# Shaping a nanobody against actinorhodin polyketide synthase

The starting design is a 126-residue nanobody set against a helical face of actinorhodin polyketide synthase from actinomycetes, possibly a single domain of it. All structures here are model-generated, and every binding effect is predicted from them rather than measured.

Target: MSEQQFTRSDLTRILLEGAGAEEGVDLNGDILDADFEELGYESLALLETGGRIEREYGISLDDTALTDVHTPRQLIELVNGQLLAAA

Starting nanobody: DVQLVESGGGLVQAGGSLRVSCAASGRTSDISIMGWFRQAPGKEREFVAAIGWITGGTYYADSVKGRFTISRDSAKNTVYLQMNSLKPEDTAVYYCAAIDIDGSGRGHLGDNFDYWGQGTQVTVSS

Computed backbone of the complex, before any changes:
């Protein structure tokens, strides 16, 4: 089985399934470089999102790497890197 | 769109070293992960190494771990692959490749990145 690419759409779905979207935030808008806190996601929500990604994609996300992630762009990059490593 | 241009390939003796480079141009903010694949004659293209564009995390195929080092010069939008302790089995065309941050290509990470260079030949003589 080929490794799936983790996309913005995948992240949006997982955020909605878990923590949901804060009032007034459009996850389908221009969010890639917005800070997660600005989008309404704090540390606990990011840890939950990371856990969902680990379970769905069968990968391990380092807690230290997750604490350095501030934007959707950075998280997507981190997840795809781990998917490559698991190949 | 993103354009990738490889350089630095050539002929080297077994046990030697060579560095290949990949310069990215165009909409480089669209890049998420950038890396290298290689294809030897009669074989399928295989993953070699990758680096996260923002995070700097590095990823290697088992066959090159400890011998190859991938790095990035963020000021130049350029990725390097330092290849040490080269073996005849490393002979291949080396392709630079990149993943789009938005994933619009829907490729598989192991063999179908969104952007590809034209390749550079690396030949390791025994």
């Amino acid at each position: 089985m080929s490794e799936q690419q983790f996309t913005r759409s995948d992240l949006t779905r997982i955020l909605l399934e878990g923590a949901g979207a804060e009032e007034g935030v459009d996850l389908n808008g221009d969010i890639l470089d917005a800070d997660f806190e600005e989008l309404g996601y704090e540390s606990l929500a990011l840890l939950e999102t990371g856990g969902r990604i680990e379970r769905e994609y069968g990968i391990s996300l380092d807690d230290t790497a997750l604490t350095d992630v501030h934007t959707p762009r950075q998280l997507i990059e981190l997840v795809n890197g781990q998917l490559l490593a698991a190949a | 769109d993103v354009q990738l241009v490889e350089s630095g390939g050539g002929l080297v003796q077994a046990g030697g070293s060579l560095r290949v480079s990949c310069a990215a141009s165009g909409r480089t903010s669209d890049i998420s992960i950038m890396g290298w694949f290689r294809q030897a004659p009669g074989k399928e293209r295989e993953f070699v190494a990758a680096i996260g564009w923002i995070t700097g995390g590095t990823y290697y195929a088992d066959s090159v771990k400890g011998r190859f080092t991938i790095s990035r010069d963020s000021a130049k939008n350029t990725v390097y692959l330092q290849m040490n302790s080269l073996k005849p089995e490393d002979t291949a065309v080396y392709y630079c490749a990149a993943i789009d941050i938005d994933g619009s290509g829907r490729g598989h990470l192991g063999d179908n990145f969104d952007y590809w260079g034209q390749g550079t030949q690396v030949t390791v003589s025994s």

Numbering runs sequentially along each chain, without an antibody scheme. The binder's CDR1 and CDR2 loops lie along the target's Arg73 to Ala85 stretch, where Trp53, Ile54 and Thr55 hydrogen-bond to target Glu77. CDR3 reaches the target's N-terminal segment and rests Ile101 against target Leu32, Arg73 and Ile76. Each candidate is made from the incumbent, the best design so far, and compared with it.

## CDR1 and CDR2 along the helix

The first candidate changes binder Gly56, which grazes target Glu77, to Ile. The substitution is predicted to be affinity-neutral, and Gly stays. The variant's placement is uncertain, so its contacts offer no explanation.

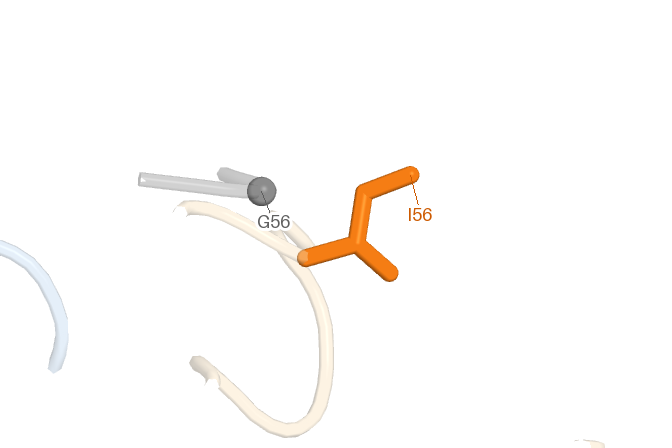
Gly56 to Ile, with the old side chain gray and the new one orange; target residues, blue in these close-ups, are too distant to appear here. Throughout, dashed lines are the polar contacts of just the one model drawn; the discussion ignores those that don't recur across predictions.

Next, binder Tyr59, which lies against target Gly81 and Ala85, becomes Asn. The predicted bond with the target is weaker than the incumbent's. No reliable pose emerges, but a small amide probably cannot cover the flat patch that glycine leaves on a helix as a ring can.

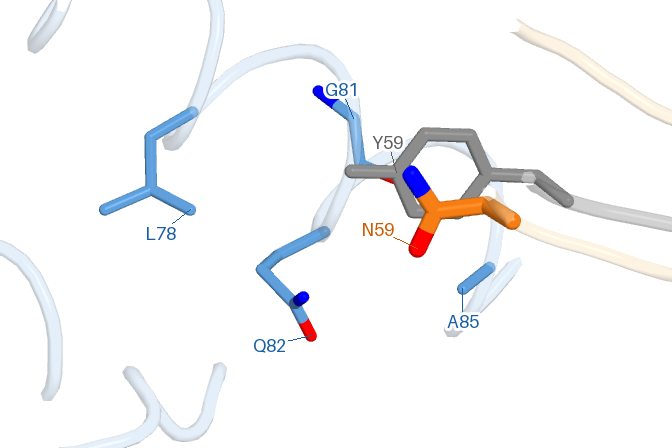
Tyr59 to Asn, beside target Leu78, Gly81, Gln82 and Ala85.

Ile33 to His replaces a binder side chain that contacts target Asn80 and Leu84. This form is expected to perform worse than the incumbent. Its position on the target is unresolved, though a polar ring may be a poor substitute for an aliphatic group here.

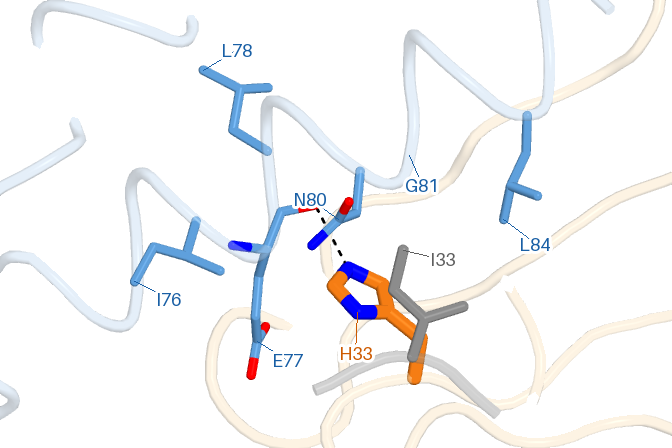
Ile33 to His, near target Glu77, Asn80, Gly81 and Leu84.

## CDR3 and the target's N-terminus

Binder His108, resting on target Ser2, becomes Asp. The change is computed to be neutral for affinity and is not kept. Asp makes no lasting contact, which suggests that the histidine contributes little.

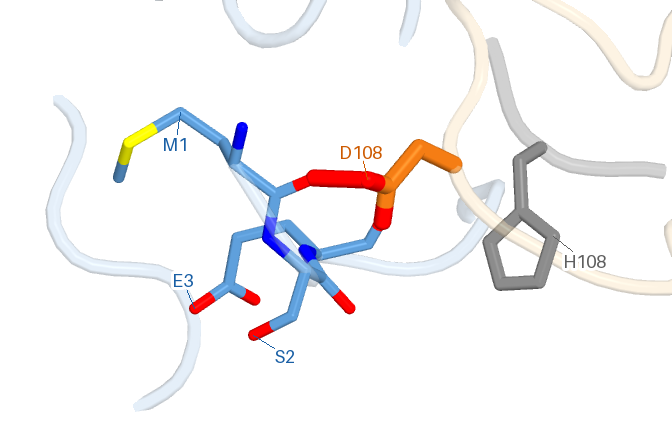
His108 to Asp, beside target Met1, Ser2 and Glu3.

Gly107 to Asn alters a binder position with no regular partner on the target. Predicted binding is stronger, and this becomes the incumbent. Asn107 also stays clear of the target, but binder Ile101 gains a backbone-to-backbone hydrogen bond with target Arg8, and binder Asn112 meets target Gln4 and bonds to its backbone. Replacing a flexible glycine may favor a different loop shape.

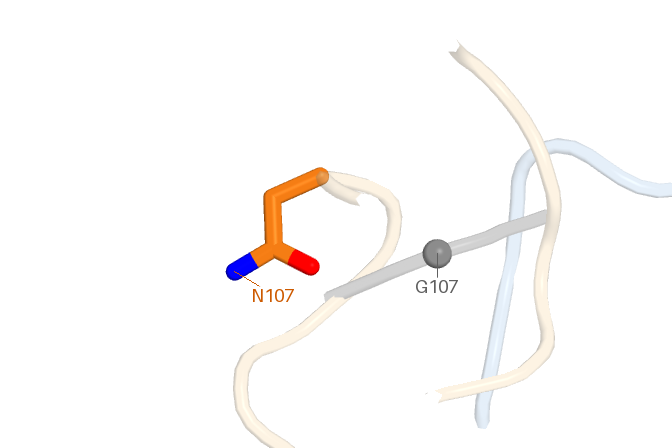
Gly107 to Asn, with the old binder laid onto the new pose and no target residue in range.

## Across the binding loops

One candidate combines Ile54 to Lys, Tyr59 to Lys and Asp111 to Thr. In the incumbent, Ile54 touches target Arg73 and bonds through its backbone to Glu77, Tyr59 covers target Gly81, and Asp111 has no steady partner. The trio is predicted to perform far worse, with no dependable pose. Losing the ring and putting a positive charge near Arg73 are both plausible causes, but cannot be separated.

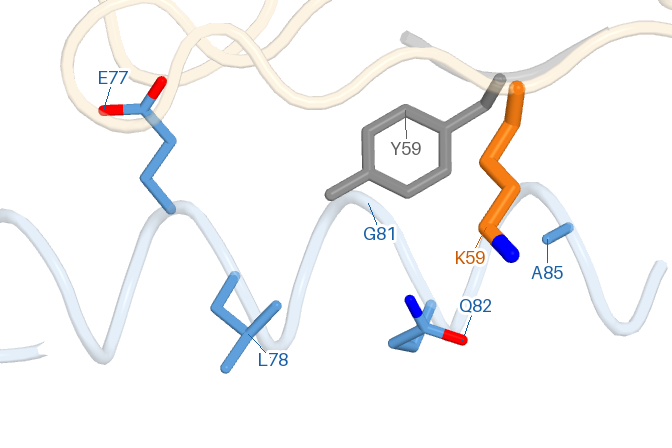
Tyr59 to Lys, laid onto the earlier pose near target Glu77, Gly81 and Gln82.

The next joins Ile33 to Leu, Gly103 to Ser and His108 to Gly. Beforehand, Ile33 contacts target Asn80, Gly103 skims target Gln5 and Thr7, and His108 has no consistent contact. The set is predicted to enhance affinity, and all three carry forward.

Leu33 reaches target Gly81 as well as Asn80, Ser103 hydrogen-bonds to target Gln5, and Gly108 brushes target Ser2 and Glu3. The bond from binder Ile101 to Arg8 disappears, as does the packing of Ile99 on Asn80 and Asn112 on Gln4. The new contacts may outweigh these losses, though no single substitution can be credited.

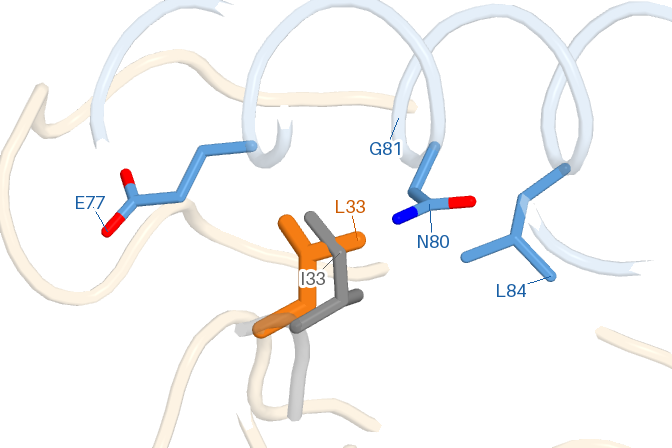
Ile33 to Leu, among target Glu77, Asn80, Gly81 and Leu84.

Binder Gly108, just within reach of target Ser2 and Glu3, now becomes Glu. The modelled bond is about as strong as before, so Gly remains. Glu108 lies against Ser2 and hydrogen-bonds to it, while binder Ile54 picks up target Gln74. Contacts with a chain end that is probably mobile may be worth little.

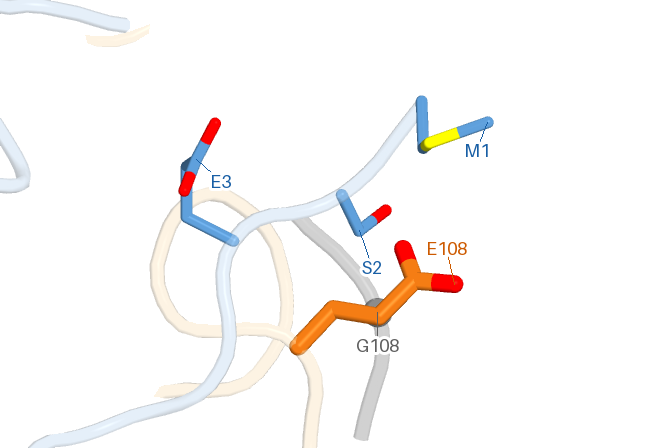
Gly108 to Glu, beside target Met1, Ser2 and Glu3.

## Around target Glu77

Trp53 to Tyr changes a binder residue whose backbone bonds to target Glu77. The variant is predicted to perform worse than the incumbent. That bond survives and binder Ile54 gains target Gln74, but binder Asp102 loses a salt bridge to target Arg8. The larger ring may help support the neighboring loops.

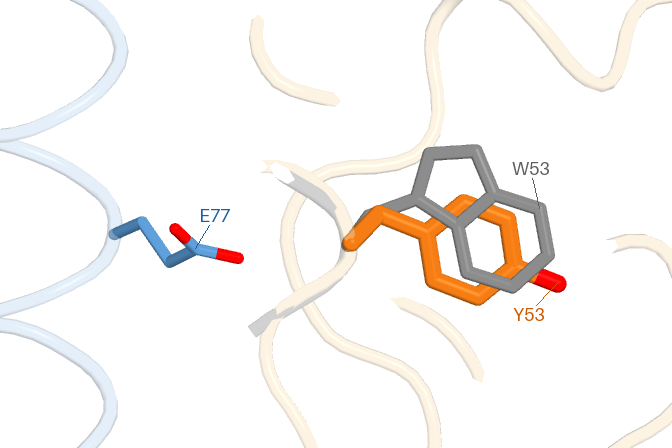
Trp53 to Tyr, next to target Glu77.

Ile54 to Ser replaces a binder residue that packs against target Arg73 and Glu77 and makes a backbone bond to the latter. Computed affinity improves, giving a new incumbent. Ser54 keeps the Arg73 contact and the backbone bond, while binder Leu109 gains a backbone-to-backbone bond with target Glu3. A small polar group may suit these charged surroundings better than a branched hydrocarbon.

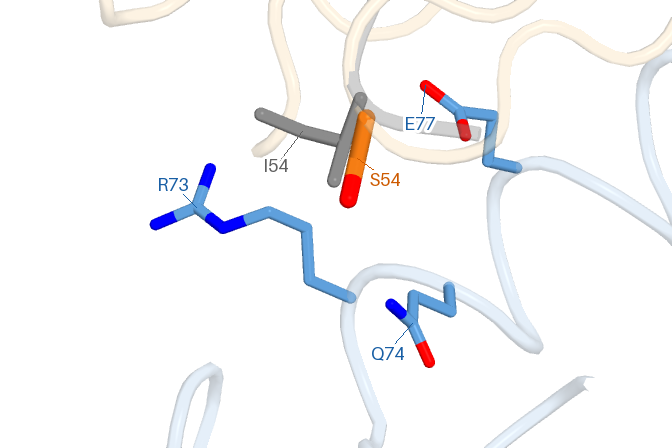
Ile54 to Ser, with target Arg73, Gln74 and Glu77.

## The helical face and the N-terminal segment

Ser54 to Ala, Ile101 to Val and Asn112 to His arrive together. Ser54 holds the contacts just described, Ile101 sits against target Leu32, Arg73 and Ile76, and Asn112 only grazes target Gln5. Predicted binding is far weaker. Ala54 retains serine's contacts and His112 settles against Gln5, but Val101 no longer reaches Ile76. That lost hydrophobic contact is a likely contributor, though it is not tested alone.

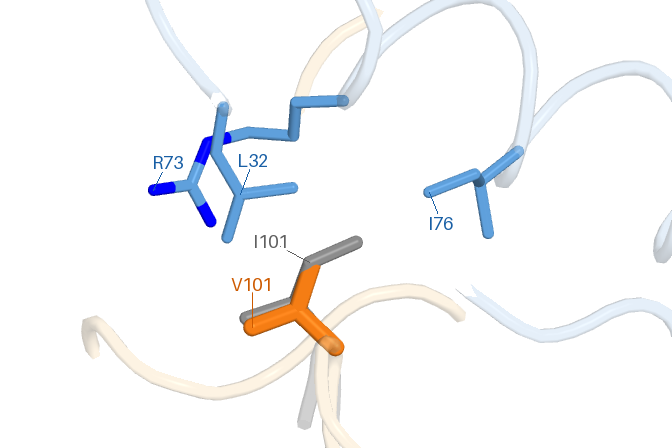
Ile101 to Val, facing target Leu32, Arg73 and Ile76.

Another candidate makes Leu33 to Asn, Ser103 to Arg and Leu109 to Gln. Leu33 covers target Asn80 and Gly81, Ser103 bonds to target Gln5, and Leu109 lies on target Glu3 and Gln5, with its backbone bond to Glu3. This form is expected to perform far worse.

The pose shifts: Asn33 bonds to the backbone of target Glu77, Arg103 bonds to Gln5 through its own backbone, and Gln109 loses its hold. Binder Tyr59 also leaves target Gln82. Binder Ser29 and Ser54 gain hydrogen bonds and Ile99 gains packing, but these apparently cannot make up for what is lost.

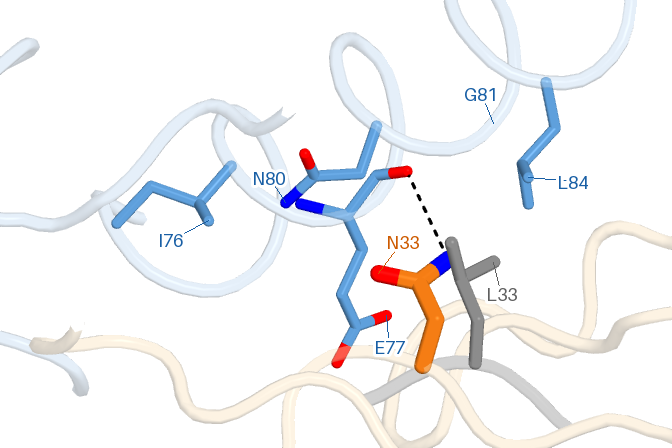
Leu33 to Asn, near target Ile76, Glu77, Asn80 and Gly81.

Binder Gly110, in faint contact with target Glu3, becomes Asp. The substitution is modelled as affinity-neutral and is dropped. Asp110 merely brushes target Leu84, consistent with a peripheral position.

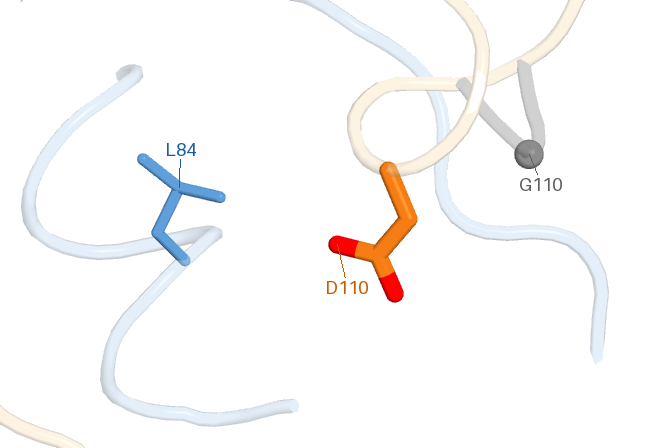
Gly110 to Asp near target Leu84, with the old binder laid onto the new pose.

Gly52 to Asp, Gly105 to Val and Leu109 to Val come next. The glycines lightly touch target Glu77 and Gln5, respectively, and Leu109 holds target Glu3 and Gln5. The predicted bond is much weaker, and the binder cannot be placed reliably. Repulsion between Asp52 and Glu77 or a distorted CDR3 could each be responsible.

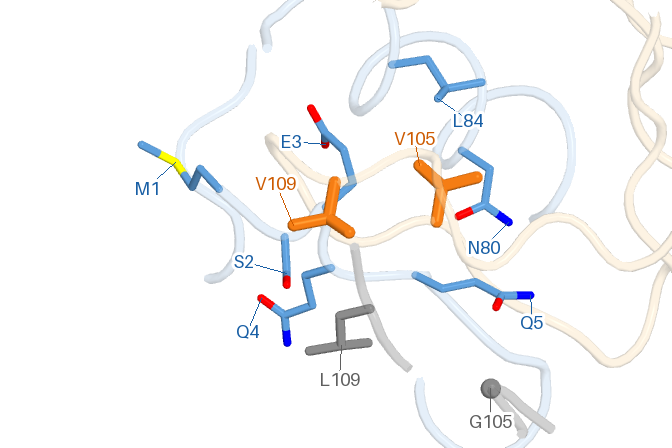
Leu109 to Val and Gly105 to Val, laid onto the earlier pose near target Glu3, Gln4, Gln5 and Leu84.

## Target Gly81 and the CDR1 loop

Tyr59 to Leu replaces the binder ring lying over target Gly81 and Gln82. The variant is computed to perform far worse, with no settled pose. Hydrophobicity alone seems insufficient, so the ring's flat shape or its hydroxyl probably matters.

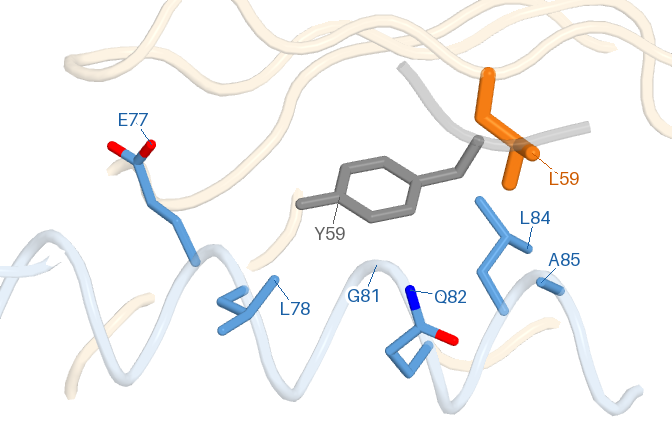
Tyr59 to Leu, by target Leu78, Gly81, Gln82 and Ala85.

Binder Leu33, in contact with target Asn80 and Gly81, becomes Gln. Predicted affinity falls sharply, and the binding geometry is uncertain. Taken with the His and Asn variants, this suggests that the site prefers a nonpolar side chain.

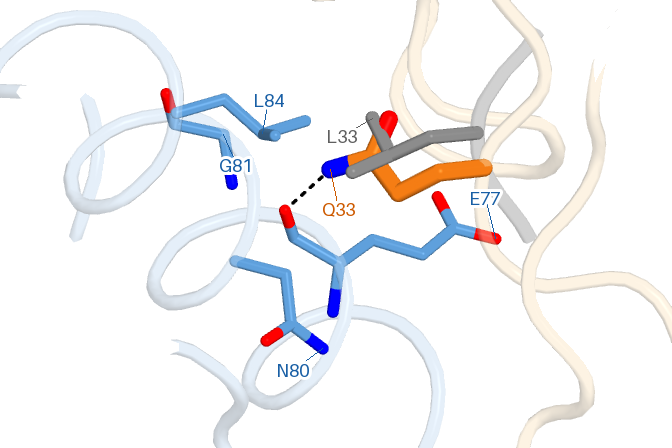
Leu33 to Gln, near target Glu77, Asn80, Gly81 and Leu84.

Tyr59 to Glu puts an acid in the binder position over target Gly81 and Gln82. The modelled bond is far weaker than the incumbent's, with no trustworthy pose. As with the other replacements here, losing the aromatic face is the likely cost, and nearby target Glu77 may add repulsion.

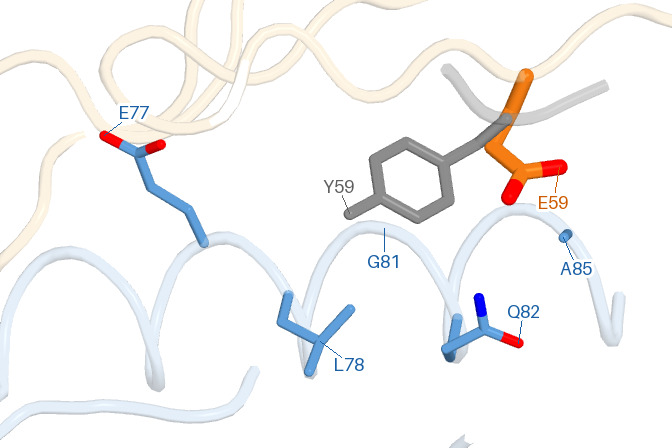
Tyr59 to Glu, by target Glu77, Leu78, Gly81 and Gln82.

Ile31 to Thr changes a binder residue that makes no sustained contact with the target. This form is predicted to perform better and is kept. Thr31 has no steady partner either, and binder Ile99 loses its packing on target Gln5, so the contacts do not explain the gain.

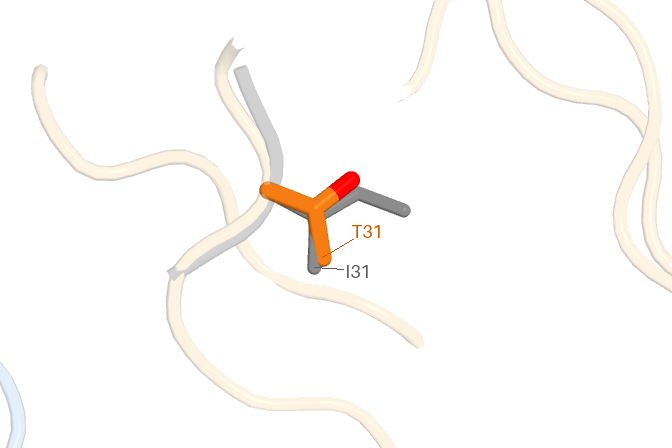
Ile31 to Thr, with no target residue close enough to draw.

## What the target wants

The best design carries Thr31, Leu33, Ser54, Ser103, Asn107 and Gly108. It is predicted to bind far better than the start, with a confidently modelled interface.

Final nanobody: DVQLVESGGGLVQAGGSLRVSCAASGRTSDTSLMGWFRQAPGKEREFVAAIGWSTGGTYYADSVKGRFTISRDSAKNTVYLQMNSLKPEDTAVYYCAAIDIDSSGRNGLGDNFDYWGQGTQVTVSS

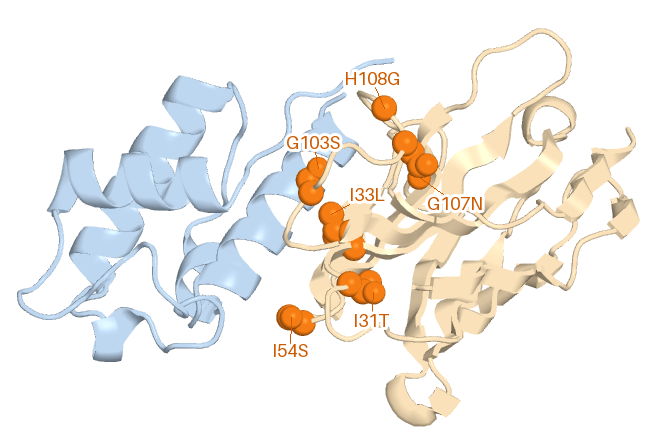
The final complex, with the target pale blue, the binder pale orange and the side chains that differ from the start as orange spheres.

The predictions favor a binder that covers the helix around target Gly81, using tyrosine at position 59 and an aliphatic residue such as leucine at 33. Binder residues 53 to 55 hold target Glu77 through backbone hydrogen bonds, with tryptophan preferred to tyrosine at 53 and serine to isoleucine at 54. Binder Phe47 and Phe113, never varied, rest on target Leu84.

In CDR3, the favored design keeps Ile101 long enough to reach target Ile76 and uses Ser103 to bond to target Gln5, though neither is tested alone. Asn107 and Thr31 appear to help indirectly, while the changes tried singly at 56, 108 and 110 make little predicted difference. The models argue against polar residues at 33 and against every non-aromatic replacement tried at 59, and they give little reason to trade close packing for extra hydrogen bonds.